The target was a putative nitroreductase TM1586 domain-containing protein from Chloroflexi bacterium HGW-Chloroflexi-3; the sequence used may be one domain of it. The site was a largely helical surface of nonpolar side chains bordered by charged ones, against which a 66-residue minibinder laid two helices.

Target sequence: MAGQRRIPWEDLFFDGAWGVPLLPEGAGTYAKPLEMVRLGPSASNKQPWRIVRSERSFHFFLLRSKGYRNVMTRLAQIDDMQRLDMGIAMCHFELTARELGLTGKWGIVNHGLDFQDDQIEYSVSWVLTD

Starting binder sequence: MSEKRKEAMKFALRHAIALLLLFPGMDSEHVEKIVEEYLKIFYDEEDVKELMEYSKEVIKKIDEER

This is the structural model for those sequences.
């Protein structure tokens, strides 16, 4: 039976570089905030959030759905919906982190990660402050 | 809908609207339209109306700071 599929950790969360899995046993105190992101809702269940942990920061990226370039208005609306999905992911992450006593700040930072994939859009970073 | 879920969505909307307004060509009217369509995915008409009232205040505040 095909239910709503939940993307596994190794395809959502990365350590140091895109594609290097960050697994629950390696995520430390942030395992639960990351799991709450993974279980979160998204438009059409696209689960577009991807998070790279890089020393003292969690960098949030939107992985855009591959699209039909000649339907630009529709593609733009899909991108807008997925950007709202990122806001919900931020909420789940932050509220869980604060419930656990973990402190940080959201900010746009120079994350230093280099992508050759125009389907990946940087959104924001959670920078640890403790 | 529970008050806890509604408050969580309001918190999320502050982040989501701020991210959306970062992009060129995103004026307040367009953002309102997109947020409303997004909320309709998850909520009934009455809750969407309430959450849109909140969203409009968030948009207005951000616009005044830009």
């Amino acid at each position: 039976m095909a239910g709503q599929r939940r993307i596994p950790w190794e395809d959502l969360f990365f350590d140091g570089a895109w594609g290097v899995p960050l697994l629950p046993e390696g995520a430390g105190t942030y395992a639960k905030p990351l799991e709450m992101v993974r279980l979160g809702p998204s438009a059409s269940n696209k689960q577009p959030w991807r998070i790279v942990r890089s020393e003292r920061s969690f960098h949030f990226f939107l992985l855009r759905s591959k699209g039909y370039r000649n339907v630009m208005t529709r593609l733009a609306q899909i991108d807008d919906m997925q950007r709202l999905d990122m806001g919900i992911a931020m909420c789940h992450f932050e509220l869980t982190a604060r419930e656990l006593g973990l402190t940080g700040k959201w900010g746009i930072v120079n994350h230093g990660l280099d992508f050759q994939d125009d389907q990946i859009e940087y959104s924001v970073s959670w920078v640890l402050t403790d | 809908m529970s008050e806890k879920r509604k408050e969580a969505m309001k918190f999320a909307l502050r982040h989501a609207i701020a991210l959306l307004l970062l992009f060129p060509g995103m004026d307040s009217e367009h953002v309102e339209k997109i947020v409303e369509e997004y909320l309709k995915i998850f909520y009934d008409e009455e809750d969407v109306k309430e959450l849109m009232e909140y969203s409009k205040e968030v948009i207005k505040k951000i616009d005044e700071e830009r």

All structures and binding outcomes described here were predicted by computer, and none was measured. Each variant carried two replacements in the binder and was compared with the parent, the best design up to that point.

## Variant 1: A8H, I34F

In the binder's first helix, Ala8 grazed target Cys91; in its second, Ile34 rested on target Gln77 and Asp80. With A8H and I34F, the design was expected to be a much weaker binder and was discarded. No reliable binding mode emerged. Both replacements added bulk, so crowding may have been responsible.

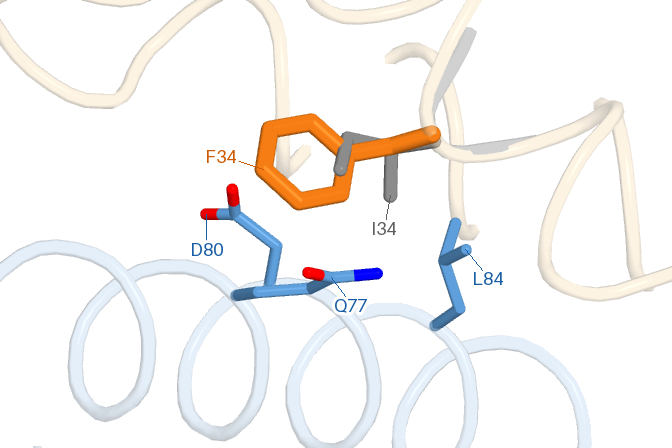
I34F laid onto the parent's pose near target Gln77, Asp80 and Leu84, with the old side chain gray, the new one orange and target residues blue. Each close-up shows one of several predicted models, with close polar atoms joined by dashes; the discussion ignores those that don't recur across predictions.

## Variant 2: I34Y, Y38R

I34Y again altered the residue facing target Gln77 and Asp80. Y38R removed a tyrosine that lay against target Met81, Leu84, Asp85 and Ile88 and hydrogen-bonded to Asp85. A much weaker binder was expected, and the parent was kept. The complex was uncertain, but a charged, flexible arginine probably substituted poorly for a ring on this mostly nonpolar patch.

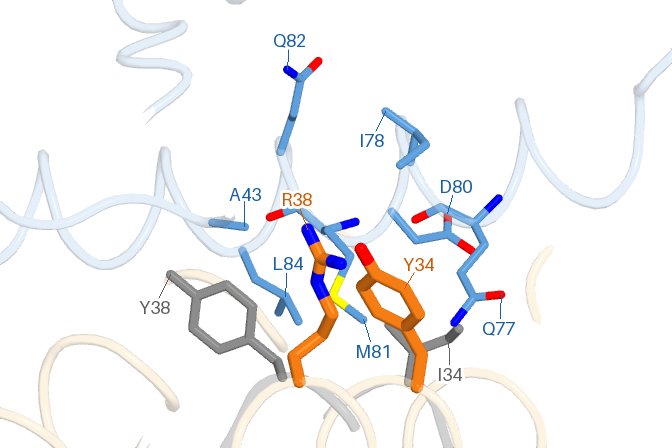
Y38R and I34Y superimposed on the parent's pose, near target Gln77, Asp80, Met81 and Leu84.

## Variant 3: A12D, I17F

Binder Ala12 sat against target Ile88 and Cys91, whereas Ile17 only brushed target Leu84. The variant bearing A12D and I17F was expected to be a weaker binder and was dropped. It could not be placed with confidence. One plausible cost was stripping water from a carboxylate to bury it against nonpolar side chains.

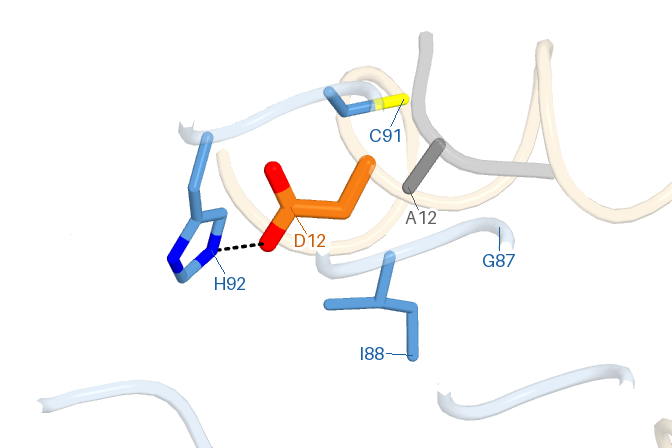
A12D beside target Gly87, Ile88, Cys91 and His92.

## Variant 4: F11N, A16Y

F11N replaced a ring that covered target Cys91, Glu94 and Leu95, and A16Y enlarged a residue facing target Leu84. This design was expected to be a far weaker binder, so the parent stood. Its position on the target was unresolved. Lost nonpolar surface or a tyrosine wedged between the helices could account for the result.

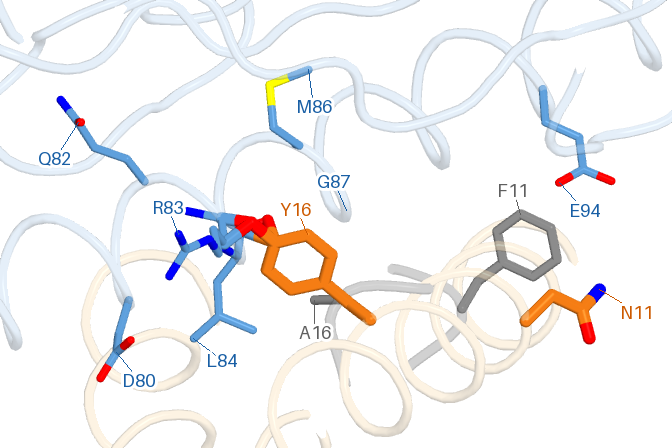
A16Y and F11N, with target residues including Arg83, Leu84, Gly87 and Glu94.

## Variant 5: Y38I, F42T

Y38I removed the ring spanning target Met81, Leu84, Asp85 and Ile88, while F42T removed one that skimmed target Pro41, Ser42 and Ala43. The pair was expected to make a much weaker binder and was rejected. No dependable pose was found. Isoleucine has neither tyrosine's reach nor a hydroxyl for target Asp85, which may have mattered.

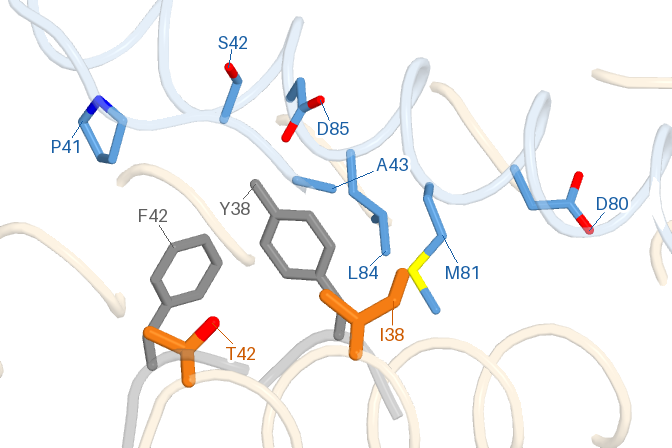
Y38I and F42T laid onto the parent's pose, near target Ser42, Ala43, Met81, Leu84 and Asp85.

## Variant 6: A16L, F23Y

Binder Ala16 touched target Leu84, and Phe23, in the loop between the binder's helices, leaned on target Arg83 and Glu121. After A16L and F23Y, a much weaker binder was expected, and neither was retained. The interface could not be modelled reliably. Leucine, like tyrosine earlier, may have been too large for position 16, although its effect was not isolated.

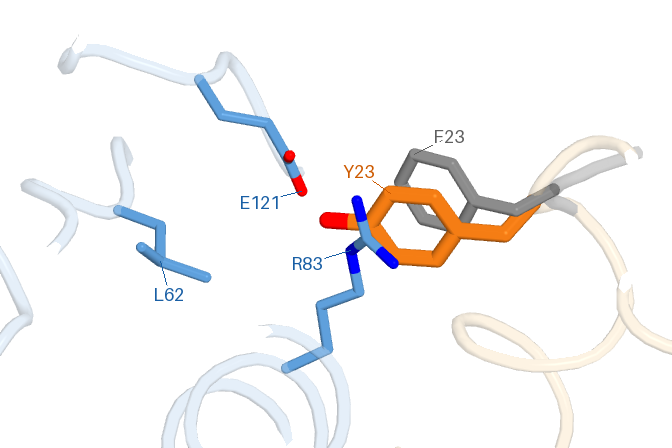
F23Y superimposed on the parent's pose beside target Leu62, Arg83 and Glu121.

## Variant 7: I17A, V35L

I17A and V35L changed two neighbours of target Leu84, which binder Ile17 met marginally and Val35 more fully. The result was expected to be a far weaker binder and was set aside. No trustworthy contacts were available to explain this. Either replacement might have disturbed the fit between the binder's own helices.

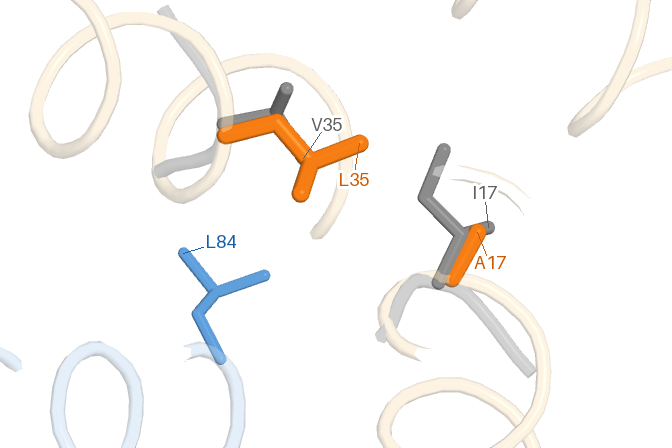
V35L and I17A around target Leu84.

## Variant 8: L20N, F42G

L20N replaced a leucine nestled against target Asp80, Arg83 and Leu84, and F42G deleted the ring that grazed target Pro41, Ser42 and Ala43. The variant was expected to be a much weaker binder, leaving the parent in place. Its binding mode was uncertain. Asparagine and glycine both offer less nonpolar surface and form helices less readily, so packing and folding may both have suffered.

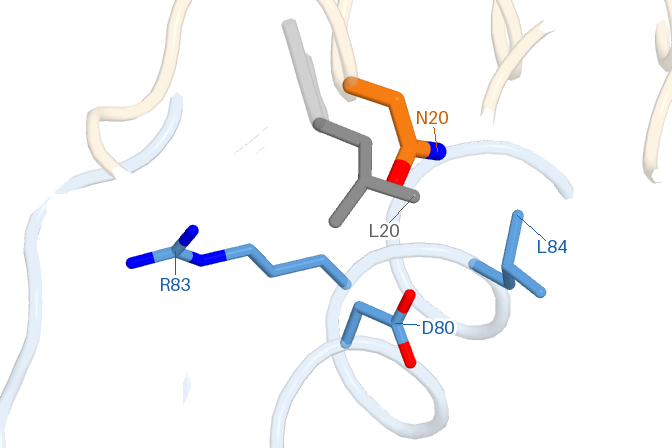
L20N facing target Asp80, Arg83 and Leu84.

## Variant 9: L22R, F23K

Binder Leu22 had no consistent contact with the target, while Phe23 lay against target Arg83 and Glu121. With L22R and F23K, the design was expected to be a stronger binder and became the parent.

Binder Arg22 reached target Ile108 and hydrogen-bonded to the backbone of target Ser123, and binder His15 gained contact with target Trp106. Lys23 stayed against target Arg83 despite their like charges. The wider footprint may have outweighed that repulsion.

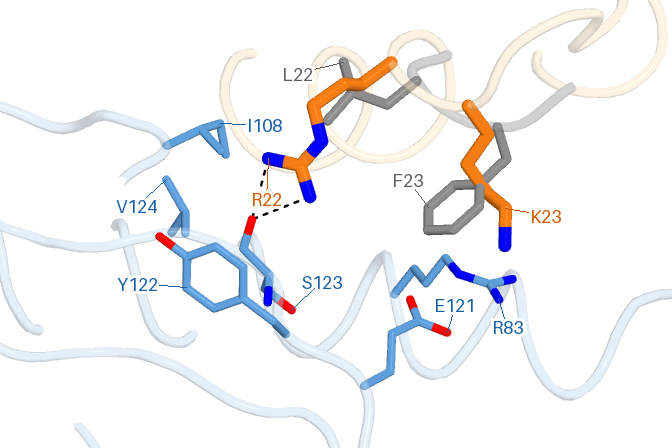
F23K and L22R, with target Arg83, Ile108, Glu121 and Ser123.

## Variant 10: F11V, A12P

F11V shortened the side chain over target Cys91, Glu94 and Leu95, and A12P replaced the alanine against target Ile88 and Cys91. A far weaker binder was expected, and the variant was abandoned. No convincing complex was obtained. Proline lacks the backbone hydrogen-bond donor that a helix needs and probably distorted this stretch.

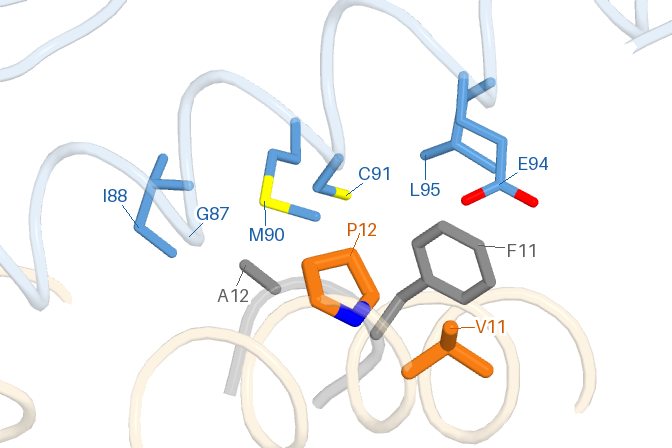
A12P and F11V near target Ile88, Cys91, Glu94 and Leu95.

## Variant 11: M26R, Y38R

M26R changed a loop residue in faint contact with target Asp80, while Y38R removed the tyrosine on target Met81, Leu84, Asp85 and Ile88. Together they were expected to give a much weaker binder and were not kept. The pose was unreliable. This second setback with Y38R suggested that a positive charge near target Asp85 could not make up for the ring.

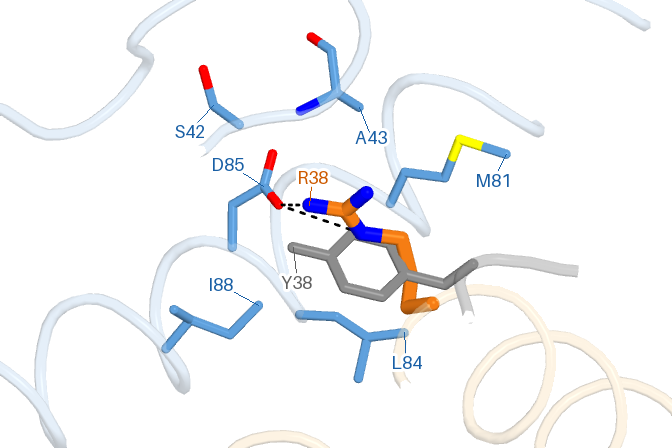
Y38R among target Ala43, Met81, Leu84, Asp85 and Ile88.

## Variant 12: R22F, E37K

Binder Arg22 touched target Ile108 and bonded to the Ser123 backbone; binder Glu37 scarcely reached target Met81. The design carrying R22F and E37K was expected to be a much weaker binder and was discarded.

Phe22 found no lasting partner, and binder His15 lost target Trp106. Lys37 hydrogen-bonded to target Gln77, and both it and binder Ile41 contacted target Met81. The losses may have outweighed these gains, but the contacts did not clearly explain so large a decline.

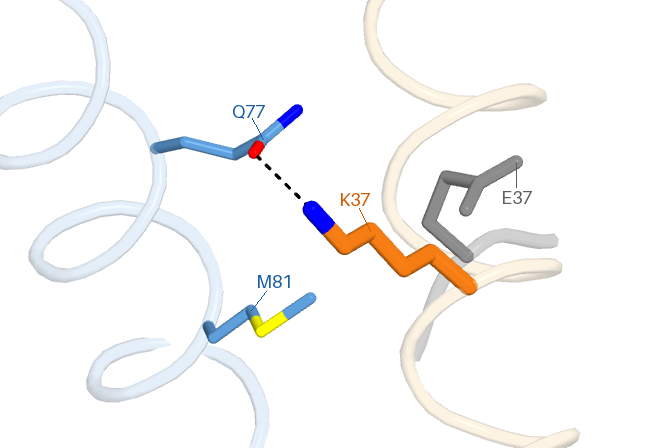
E37K beside target Gln77 and Met81.

## Variant 13: H15Y, A16S

H15Y replaced a histidine that lay on target Gly87, Met90 and Trp106 and hydrogen-bonded to Glu94. A16S added a hydroxyl beside target Leu84. A stronger binder was expected, and both replacements were carried forward.

Tyr15 kept the contacts with target Met90 and Trp106 and the bond to Glu94, while Ser16 touched target Leu84 and bonded to its backbone. Binder Lys23 gained a salt bridge to target Asp80, although Leu19 lost target Met90. Tyrosine probably suited a spot that combined nonpolar surface with a carboxylate, and serine was apparently small enough to fit.

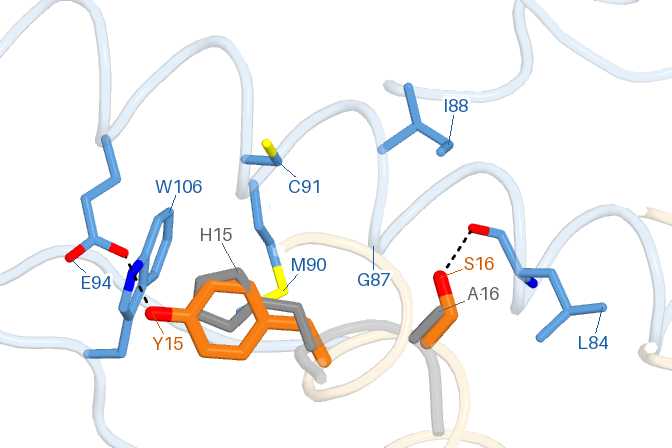
H15Y and A16S, with target Leu84, Met90, Glu94 and Trp106.

## Variant 14: A8F, Y15M

A8F enlarged the alanine that brushed target Cys91, and Y15M removed the tyrosine engaging target Met90, Trp106 and Glu94. This variant was expected to be a weaker binder, so the parent remained.

Phe8 spread over target Ile88, Cys91, His92 and Leu95, but Met15 held only target Met90, and binder Lys23 lost its salt bridge to target Asp80. Added packing apparently did not compensate for losing the ring at position 15 and the polar links.

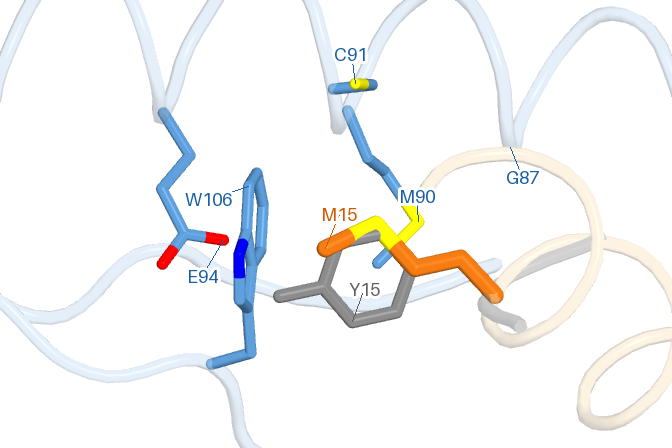
Y15M near target Met90, Glu94 and Trp106.

## Variant 15: F11L, H30R

Binder Phe11 covered target Cys91, Glu94 and Leu95, while His30 by now made only glancing contact with target Asp80. F11L and H30R were expected to yield a stronger binder, which became the new parent.

Leu11 retained target Cys91 and Leu95, and Arg30 formed a salt bridge with target Asp80. Binder Tyr15 and Tyr38 also gained contact with target Gly87 and Ile88, respectively. The benefit could have come from the charge pair, from closer seating of the helices, or from both.

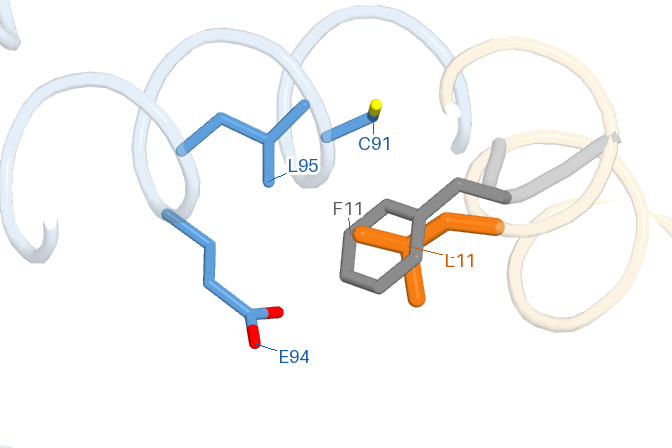
F11L against target Cys91, Glu94 and Leu95.

## Variant 16: R22S, R30V

R22S removed an arginine then bonded to the backbone of target Tyr122 and Ser123, and R30V removed the one paired with target Asp80. The variant was expected to be about as strong a binder as the parent, which was retained.

Neither new residue kept a steady hold on the target. Both arginines therefore seemed dispensable, a reminder that a modelled hydrogen bond or salt bridge may add little when water competes for the same groups.

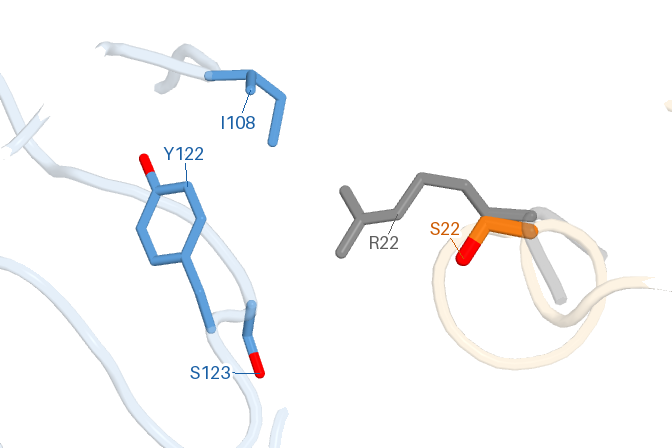
R22S near target Ile108, Tyr122 and Ser123.

## Variant 17: R22E, Y38H

R22E reversed the charge of the residue bonded to the target's Tyr122 and Ser123 backbone. Y38H shrank the ring on target Met81, Leu84, Asp85 and Ile88. A much weaker binder was expected, and the pair was rejected.

Glu22 made no stable contact, whereas His38 kept the nonpolar partners and a hydrogen bond to target Asp85. The first helix appeared to shift: binder Met9 lost target Ile88, and Leu11 exchanged target Cys91 and Leu95 for Trp106. Since Arg22 had seemed dispensable, the smaller ring or the new negative charge was the likelier cause.

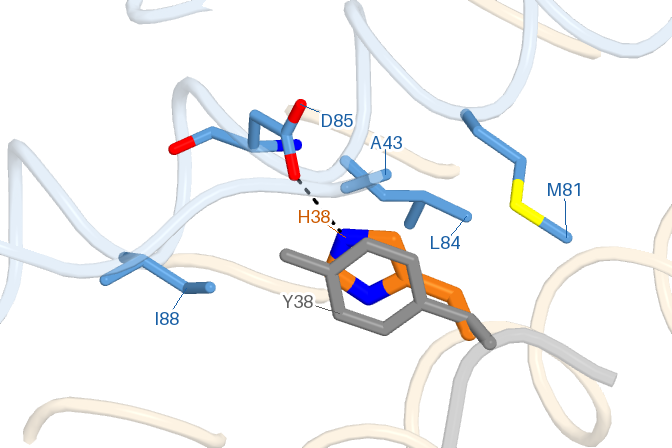
Y38H among target Ala43, Met81, Leu84, Asp85 and Ile88.

## Variant 18: S16G, I34V

S16G removed the side chain that touched target Leu84 and bonded to its backbone, and I34V trimmed the residue on target Asp80. The design was expected to be a stronger binder, and both replacements were adopted.

Gly16 only skimmed target Arg83, Leu84 and Gly87, while Val34 met target Asp80 and Met81. Binder Lys23 gained a salt bridge to target Glu121, and Ile41 reached target Met81; the links from Tyr15 to target Gly87 and from Arg22 to target Tyr122 disappeared. Smaller side chains may have let the helices settle more comfortably.

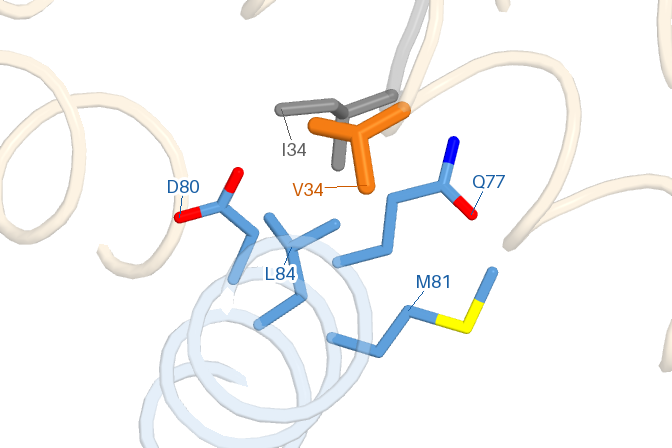
I34V beside target Gln77, Asp80, Met81 and Leu84.

## The final design and the target's preferences

Variant 18 was the best overall and was expected to be a much stronger binder than the starting design. It carried F11L, H15Y, A16G, L22R, F23K, H30R and I34V, and its interface was predicted with confidence.

Final binder sequence: MSEKRKEAMKLALRYGIALLLRKPGMDSERVEKVVEEYLKIFYDEEDVKELMEYSKEVIKKIDEER

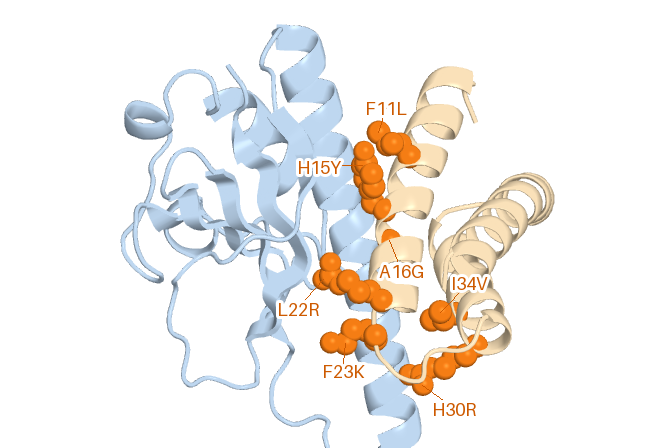
The final complex, with the target pale blue, the binder pale orange and side chains that differ from the start as orange spheres.

Because replacements came in pairs, preferences at single positions remained inferences. The predictions favored a nonpolar binder face: Leu11 and Ala12 over target Ile88, Cys91 and Leu95, Leu19 on target Met86, Leu20 and Val35 around target Leu84, and Ile41 and Phe42 by target Ala43 and Ser42. They also favored two tyrosines that combined packing with hydrogen bonding, Tyr15 at target Met90, Trp106 and Glu94, and Tyr38 at target Met81, Leu84, Ile88 and Asp85. Binder position 16 did best when very small, and position 34 with a compact aliphatic residue. Basic residues suited rim positions 22, 23 and 30, although the two arginines could be removed together at little predicted cost.

The predictions disfavored designs that replaced binder Tyr38, put bulky residues at 16 or aromatic ones at 34, introduced aspartate or proline at 12, or traded nonpolar contacts at 11 or 20 for asparagine.